Designing a minibinder against a glutamate--tRNA ligase family protein

The target is a glutamate--tRNA ligase family protein from Nitrobacteraceae, possibly a single domain of it.

Target sequence: DGLFAAGVPYALRLDMAAAIALAGELSWQELGKGPDGETGTIAARPEAWGDVIIARKETPTSYHLSVVIDDALQGITEVVRGADLFWSTSVHRLLQHLLGLPAPVYRHHALLRDAEGRKLSKSTGSTGL

The starting binder has 63 residues: MTVVEMKARRESDDERKATVEFEDGDEVDVDIYRRGDRYEYTFDSNDPDIAEAIAEAIALLLQ

Predicted starting complex, target first:
Amino acid sequence: DGLFAAGVPYALRLDMAAAIALAGELSWQELGKGPDGETGTIAARPEAWGDVIIARKETPTSYHLSVVIDDALQGITEVVRGADLFWSTSVHRLLQHLLGLPAPVYRHHALLRDAEGRKLSKSTGSTGL
Amino acid sequence: MTVVEMKARRESDDERKATVEFEDGDEVDVDIYRRGDRYEYTFDSNDPDIAEAIAEAIALLLQ
Repeated sequence: DGLFAAGVPYALRLDMAAAIALAGELSWQELGKGPDGETGTIAARPEAWGDVIIARKETPTSYHLSVVIDDALQGITEVVRGADLFWSTSVHRLLQHLLGLPAPVYRHHALLRDAEGRKLSKSTGSTGL
Repeated sequence: MTVVEMKARRESDDERKATVEFEDGDEVDVDIYRRGDRYEYTFDSNDPDIAEAIAEAIALLLQ
């Protein structure tokens, strides 16, 4: 009734098994390193992600789909980002293939931090001197 | 200030246009130019923490 008539949330999900069957084996070129030192030509592992959300009512495209489309529209050829996103590249590569979009080269990196979680390249001096 | 992502479009062998995204969602556009054996880059910010973070991201990009 009224509680379910307007504003009902929804999610559109990718059928991952069908997508993998259609796409076959995929890979990306990695110039940095993954969490276990992975580099070079990396085999995508989209099956580990399941039926990922690609659209929601309140966000017409999910993060994954938005990144893939925006990168292609902007002509992005190179992406540098944190290694915590390394394996999510599997989903991005699959979406690029399914949509006929080019794949950039990726470079994932770990941030260097001291014991308090600050970047090692940052001065140890404090503004509170 | 932590960089979460840098995306670049290679315009030529000597020019890249990039966007650096920070963890708070702010973005800074950076123009990167090769000059012989060196790279020069420009961006519109006078915040030294932003400048330091951009320099680190560019060093990773240009490895």

The site centers on the target's strand from T77 to G82, with D71, Q74, G75 and I76 at one end and R107 through A115 nearby. The binder's first strand pairs with this strand, while the end of its helix rests against target E78, V80, R107 and H109.

All structures and outcomes here are model predictions, and experiments might show something different. Each round makes one or more swaps in the parent, the best design so far, and is compared with it.

1. Q: Suppose R16->H is introduced into the binder's second strand. What happens to binding?

A: It is predicted to weaken. R16 packs against target E78 and forms a salt bridge with it, whereas the shorter, mostly neutral histidine only grazes it. Binder M6 and K7 gain packing on target V80 and V79, but apparently too little to compensate. The parent stays.

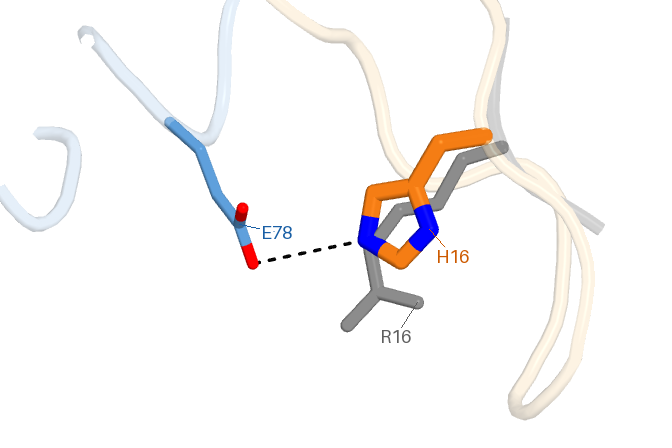
R16->H beside target E78, with the old side chain gray, the new one orange and target residues blue. Throughout, dashed lines are the polar contacts of just the one model drawn; the text goes by what most predictions agree on, which may be fewer bonds.

2. Q: What happens to affinity when A8->H and E52->S are introduced?

A: Predicted affinity falls sharply. Binder A8 hydrogen-bonds through its backbone to target T77 and E78, while E52, on the helix, just brushes target S121. The variant cannot be placed reliably. A polar ring may disturb the strand pairing, but neither swap is tested alone, and both are dropped.

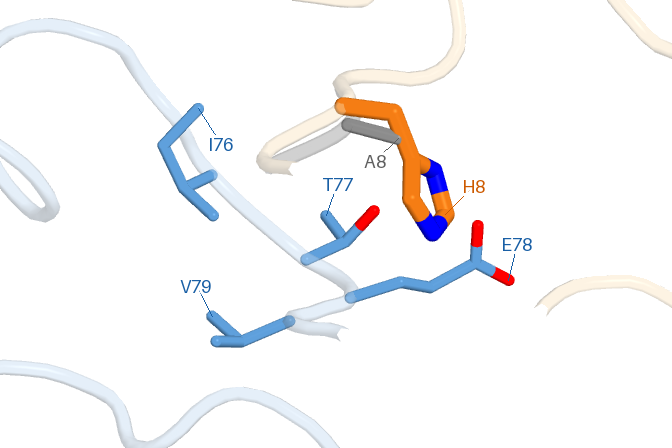
A8->H laid onto the parent's pose, near target I76, T77, E78 and V79.

3. Q: With E5->G in the first strand, is the binder stronger or weaker?

A: Weaker, the model predicts. E5 packs on target V79 and R81 and pairs with the latter's charge. Glycine barely reaches target V80 and R81, the binder shifts, and K7 loses its packing on target D71, though M6 gains some on V80. Glycine probably costs both contact and strand stiffness, so E5 stays.

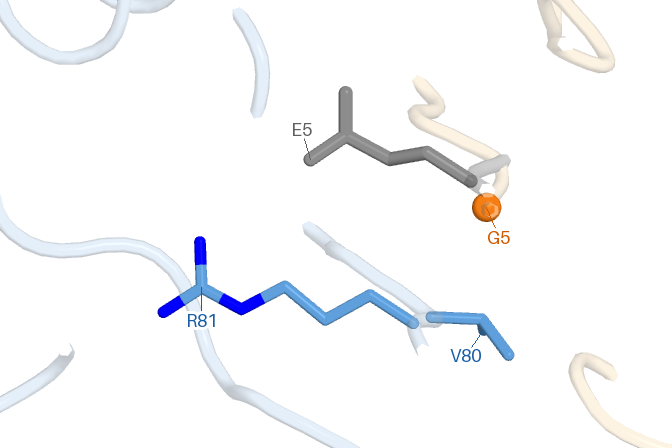
E5->G near target V80 and R81, with the old binder laid onto the new pose.

4. Q: How do V4->D and D13->E change engagement with the target?

A: They greatly weaken predicted engagement, leaving no dependable pose. Binder V4 lightly touches target V80, R81 and G82, and D13 sits in a loop without steady contact. Aspartate suits strands less well than valine, a possible but unproven cause. Neither swap is kept.

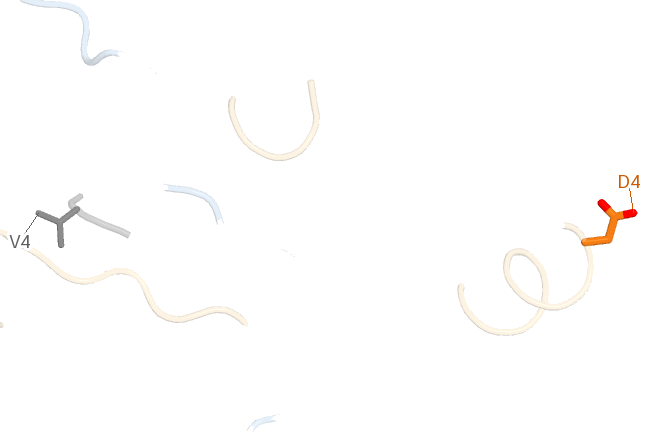
V4->D laid onto the parent's pose, with no target residue close enough to draw.

5. Q: Suppose A8->S and L61->I are introduced. What happens to binding?

A: It probably weakens. Binder A8 belongs to the strand pairing, and L61 packs from the helix onto target E78 and V80; the variant's placement is uncertain. Serine adds polarity and isoleucine branches close to the helix backbone, so either could be responsible. The parent stands.

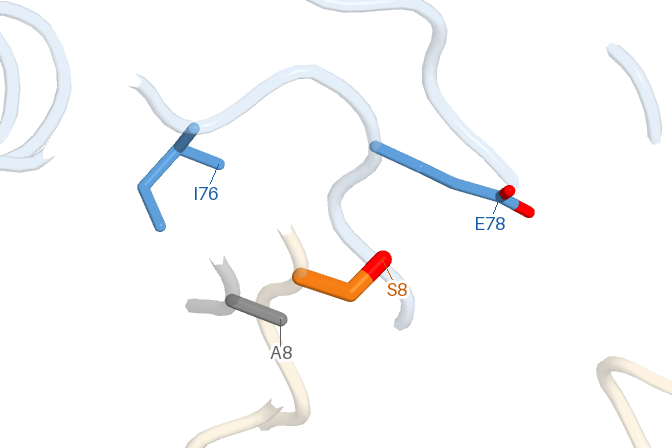
A8->S beside target I76 and E78.

6. Q: What happens to affinity with E5->M and E52->R?

A: Computed affinity falls. Methionine keeps the packing on target V79 and R81 but cannot form the salt bridge. Binder R52 loses the faint touch on target S121, and the pose moves. Together with round 3, this suggests that glutamate suits position 5, although the second swap clouds the comparison. Both are discarded.

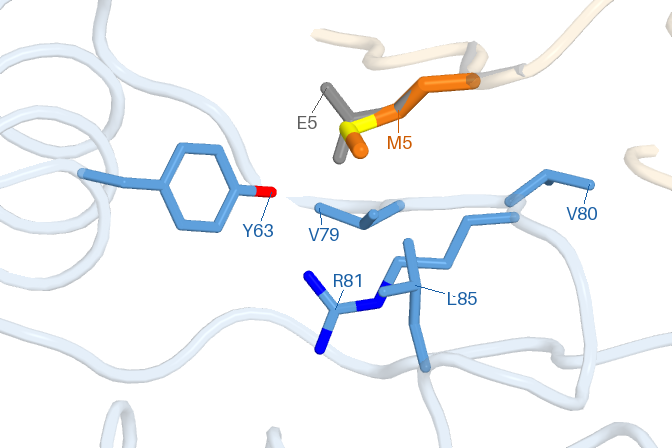
E5->M among target Y63, V79, V80, R81 and L85, with the old binder laid onto the new pose.

7. Q: Do R16->N and E52->Q make a stronger or weaker binder?

A: Much weaker, by prediction. Neutral amides replace the binder arginine that pairs with target E78 and the glutamate near target S121. The model finds no convincing placement, so contacts cannot tell us which swap matters. The parent is unchanged.

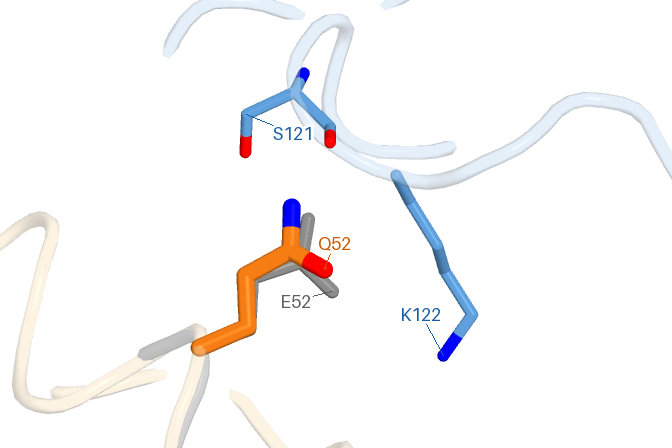
E52->Q laid onto the parent's pose, near target S121 and K122.

8. Q: How do R9->M and L60->E change engagement?

A: Modelled engagement drops steeply, and the pose becomes unreliable. In the parent, R9 hydrogen-bonds to the backbone of target Q74 and packs on G75; L60 packs on target H109 and bonds through its backbone to R107. Methionine cannot make that side-chain bond, and glutamate puts charge into a packing position. Either may hurt, and neither is kept.

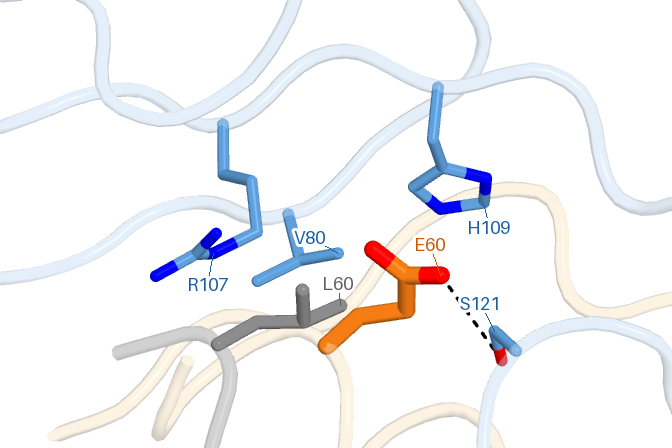
L60->E among target V80, R107, H109 and S121.

9. Q: Suppose R16->W and L62->N are introduced. What happens to binding?

A: It likely improves. Neither new residue touches the target steadily, and the binder settles differently. R16 and R10 lose their salt bridges to target E78, and L61 loses its packing on E78 and V80. Meanwhile binder V3, M6 and K7 gain packing on target L112, V80 and V79, respectively. The benefit seems indirect and cannot be assigned to one swap, but the salt bridges to E78 are evidently dispensable. This becomes the parent.

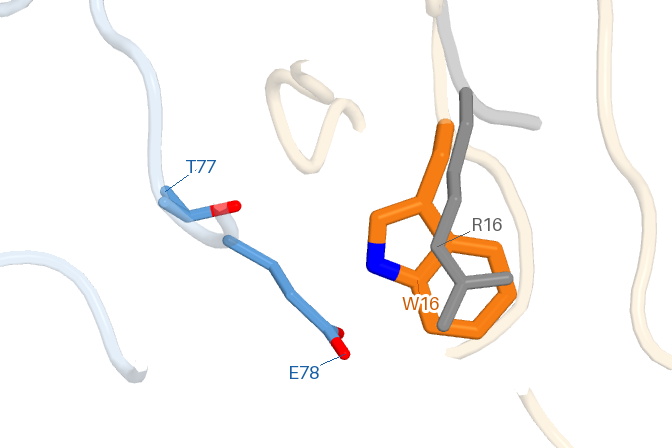
R16->W near target T77 and E78.

10. Q: What happens to affinity when A8->L and R9->F are introduced?

A: Predicted affinity rises. Leucine keeps the backbone bonds to target T77 and E78 and adds packing on E78, plausibly against the nonpolar stem of that side chain. Phenylalanine still rests on target G75 but gives up the bond to Q74. The pose adjusts, and both swaps carry forward.

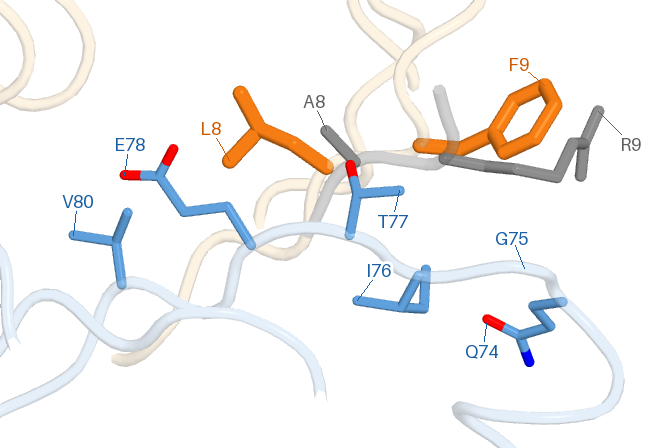
A8->L and R9->F beside target Q74, G75, I76, T77, E78 and V80.

11. Q: With M6->L in the first strand, is the binder stronger or weaker?

A: Far weaker in the model. Both residues pack on target V80 and hydrogen-bond to its backbone, so the contacts do not explain the loss. The pose shifts, perhaps because branched leucine fits less readily than flexible methionine. M6 stays.

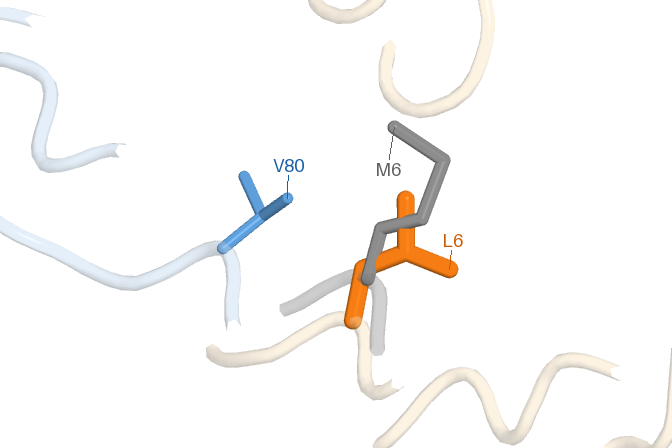
M6->L against target V80.

12. Q: How does V3->M change engagement?

A: Predicted engagement is about the same. In the binder's opening loop, valine now only skims target L112, whereas methionine packs on H109. The pose moves, and binder E5 regains a salt bridge with target R81. These extra contacts bring no clear benefit, so V3 stays.

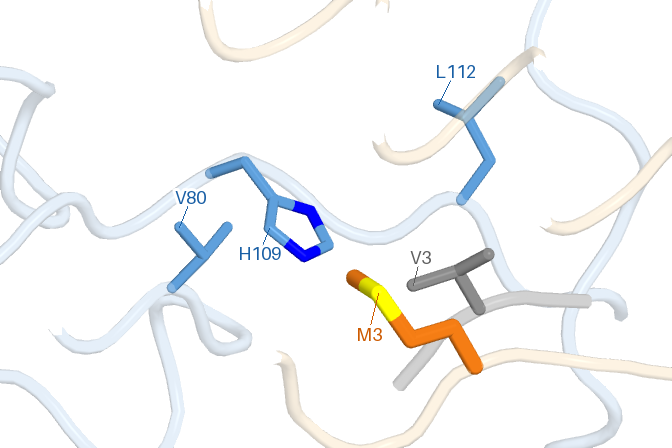
V3->M near target V80, H109 and L112.

13. Q: Suppose F9->R is introduced. What happens to binding?

A: It is expected to improve. Both side chains pack on target G75, and although the pose shifts, no new contact at this position explains the gain. Arginine may simply suit a partly exposed spot better. This new parent differs from the round 9 design only by A8->L, which points to leucine as the useful swap in round 10.

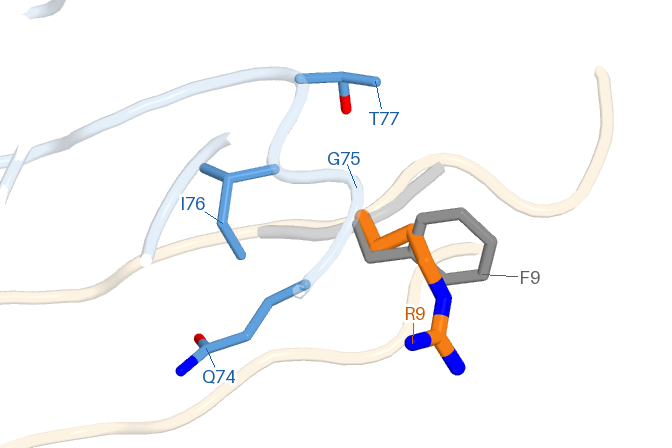
F9->R beside target Q74, G75, I76 and T77.

14. Q: What happens to affinity with M6->R and Q63->R?

A: Computed affinity plunges, and no trustworthy pose emerges. Binder M6 lies on target V80, and the terminal Q63 hydrogen-bonds to target H109. Added positive charge may sit poorly by nonpolar V80 and near target R81 and R107, though the swaps are not separated. Both are rejected.

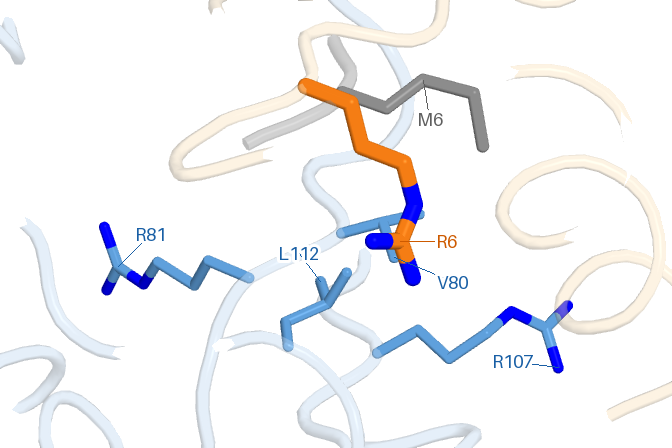
M6->R laid onto the parent's pose, among target V80, R81, R107 and L112.

15. Q: Do M6->L and L60->I make a stronger or weaker binder?

A: The prediction is much weaker. In a shifted pose, L6 retains its contacts with target V80. Binder L60 packs on target H109 and L112, while isoleucine keeps H109 and trades L112 for V80 and R107. M6->L is harmful alone in round 11, so it could account for the loss. The parent holds.

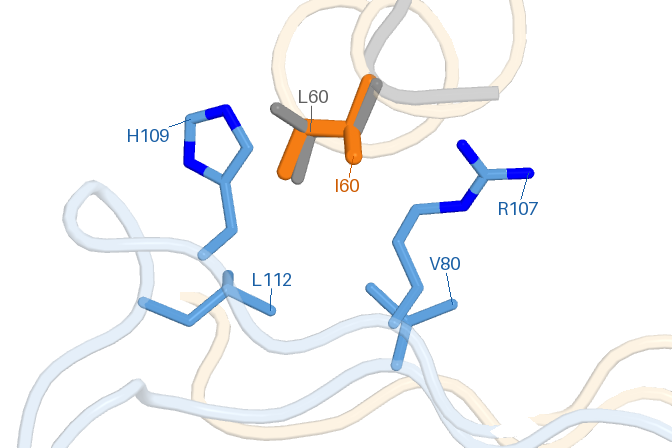
L60->I among target V80, R107, H109 and L112, with the old binder laid onto the new pose.

16. Q: How do T2->S and L61->V change engagement?

A: They weaken modelled engagement severely, leaving the placement in doubt. Binder T2 packs on target R113, and L61 now only brushes target E78, V80 and R107. Each swap trims a side chain, and valine favors helices less than leucine, but the cause is unresolved. Neither is kept.

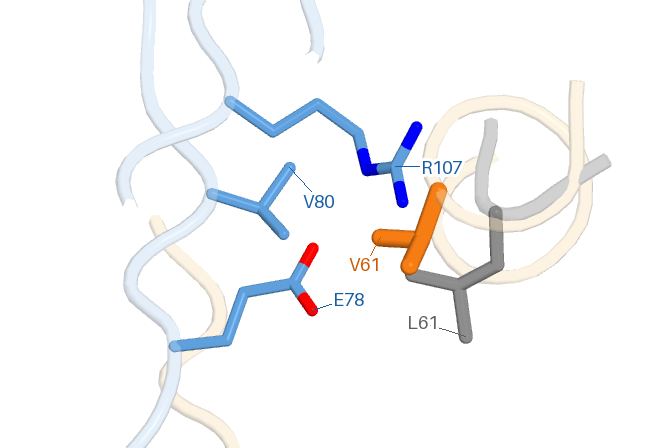
L61->V laid onto the parent's pose, near target E78, V80 and R107.

17. Q: Suppose M6->L and A53->G are introduced. What happens to binding?

A: It probably weakens. L6 again preserves the contacts with target V80 while the pose moves. Binder position 53, in the helix, makes no steady target contact before or after. Glycine may loosen the helix, but the loss also fits the earlier results for M6->L. The parent stays.

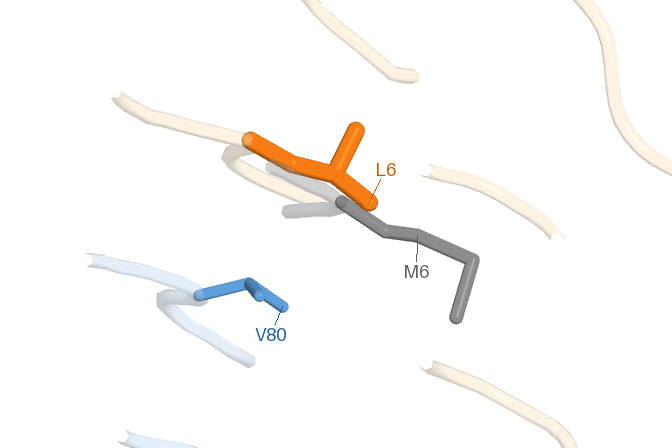
M6->L beside target V80.

The best design comes from round 13 and carries A8->L, R16->W and L62->N. It is predicted to bind far better than the start, with a confidently modelled interface.

Final sequence: MTVVEMKLRRESDDEWKATVEFEDGDEVDVDIYRRGDRYEYTFDSNDPDIAEAIAEAIALLNQ

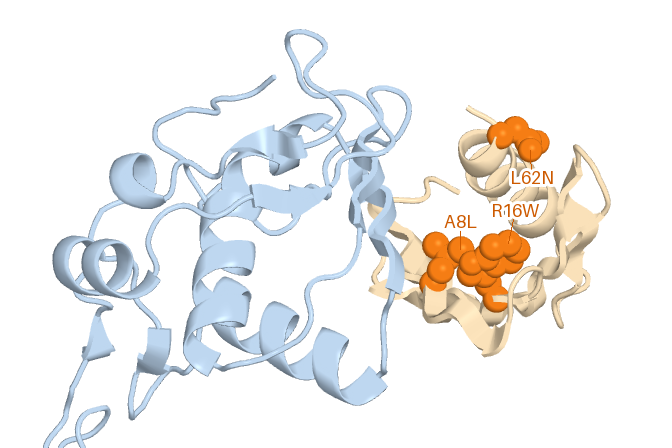
The final complex, with the target pale blue, the binder pale orange and side chains that differ from the start as orange spheres.

For this target, the predictions favor a binder strand that pairs with target T77, E78 and V80 through the backbone of positions 6, 8 and 10. They favor flexible methionine at 6 against target V80, nonpolar leucine at 8 against E78, and arginine over phenylalanine at 9 by G75. Glutamate at 5 packs on target V79, and lysine at 7 packs on I76 and forms a salt bridge with D71, though that lysine is never varied.

Around this core, binder T2, V3 and V4 pack on target R113, L112 and A115, while L60 covers H109 and L112 and Q63 hydrogen-bonds to H109. W16 and N62 are favored as a pair despite lacking steady target contact. The clearest swaps to avoid are leucine at 6, glycine at 5 and histidine at 16. Polar residues at 8, new charges at 4, 6 or 60, and isoleucine or valine at 60 or 61 also look unfavorable, although they are tested only alongside other swaps.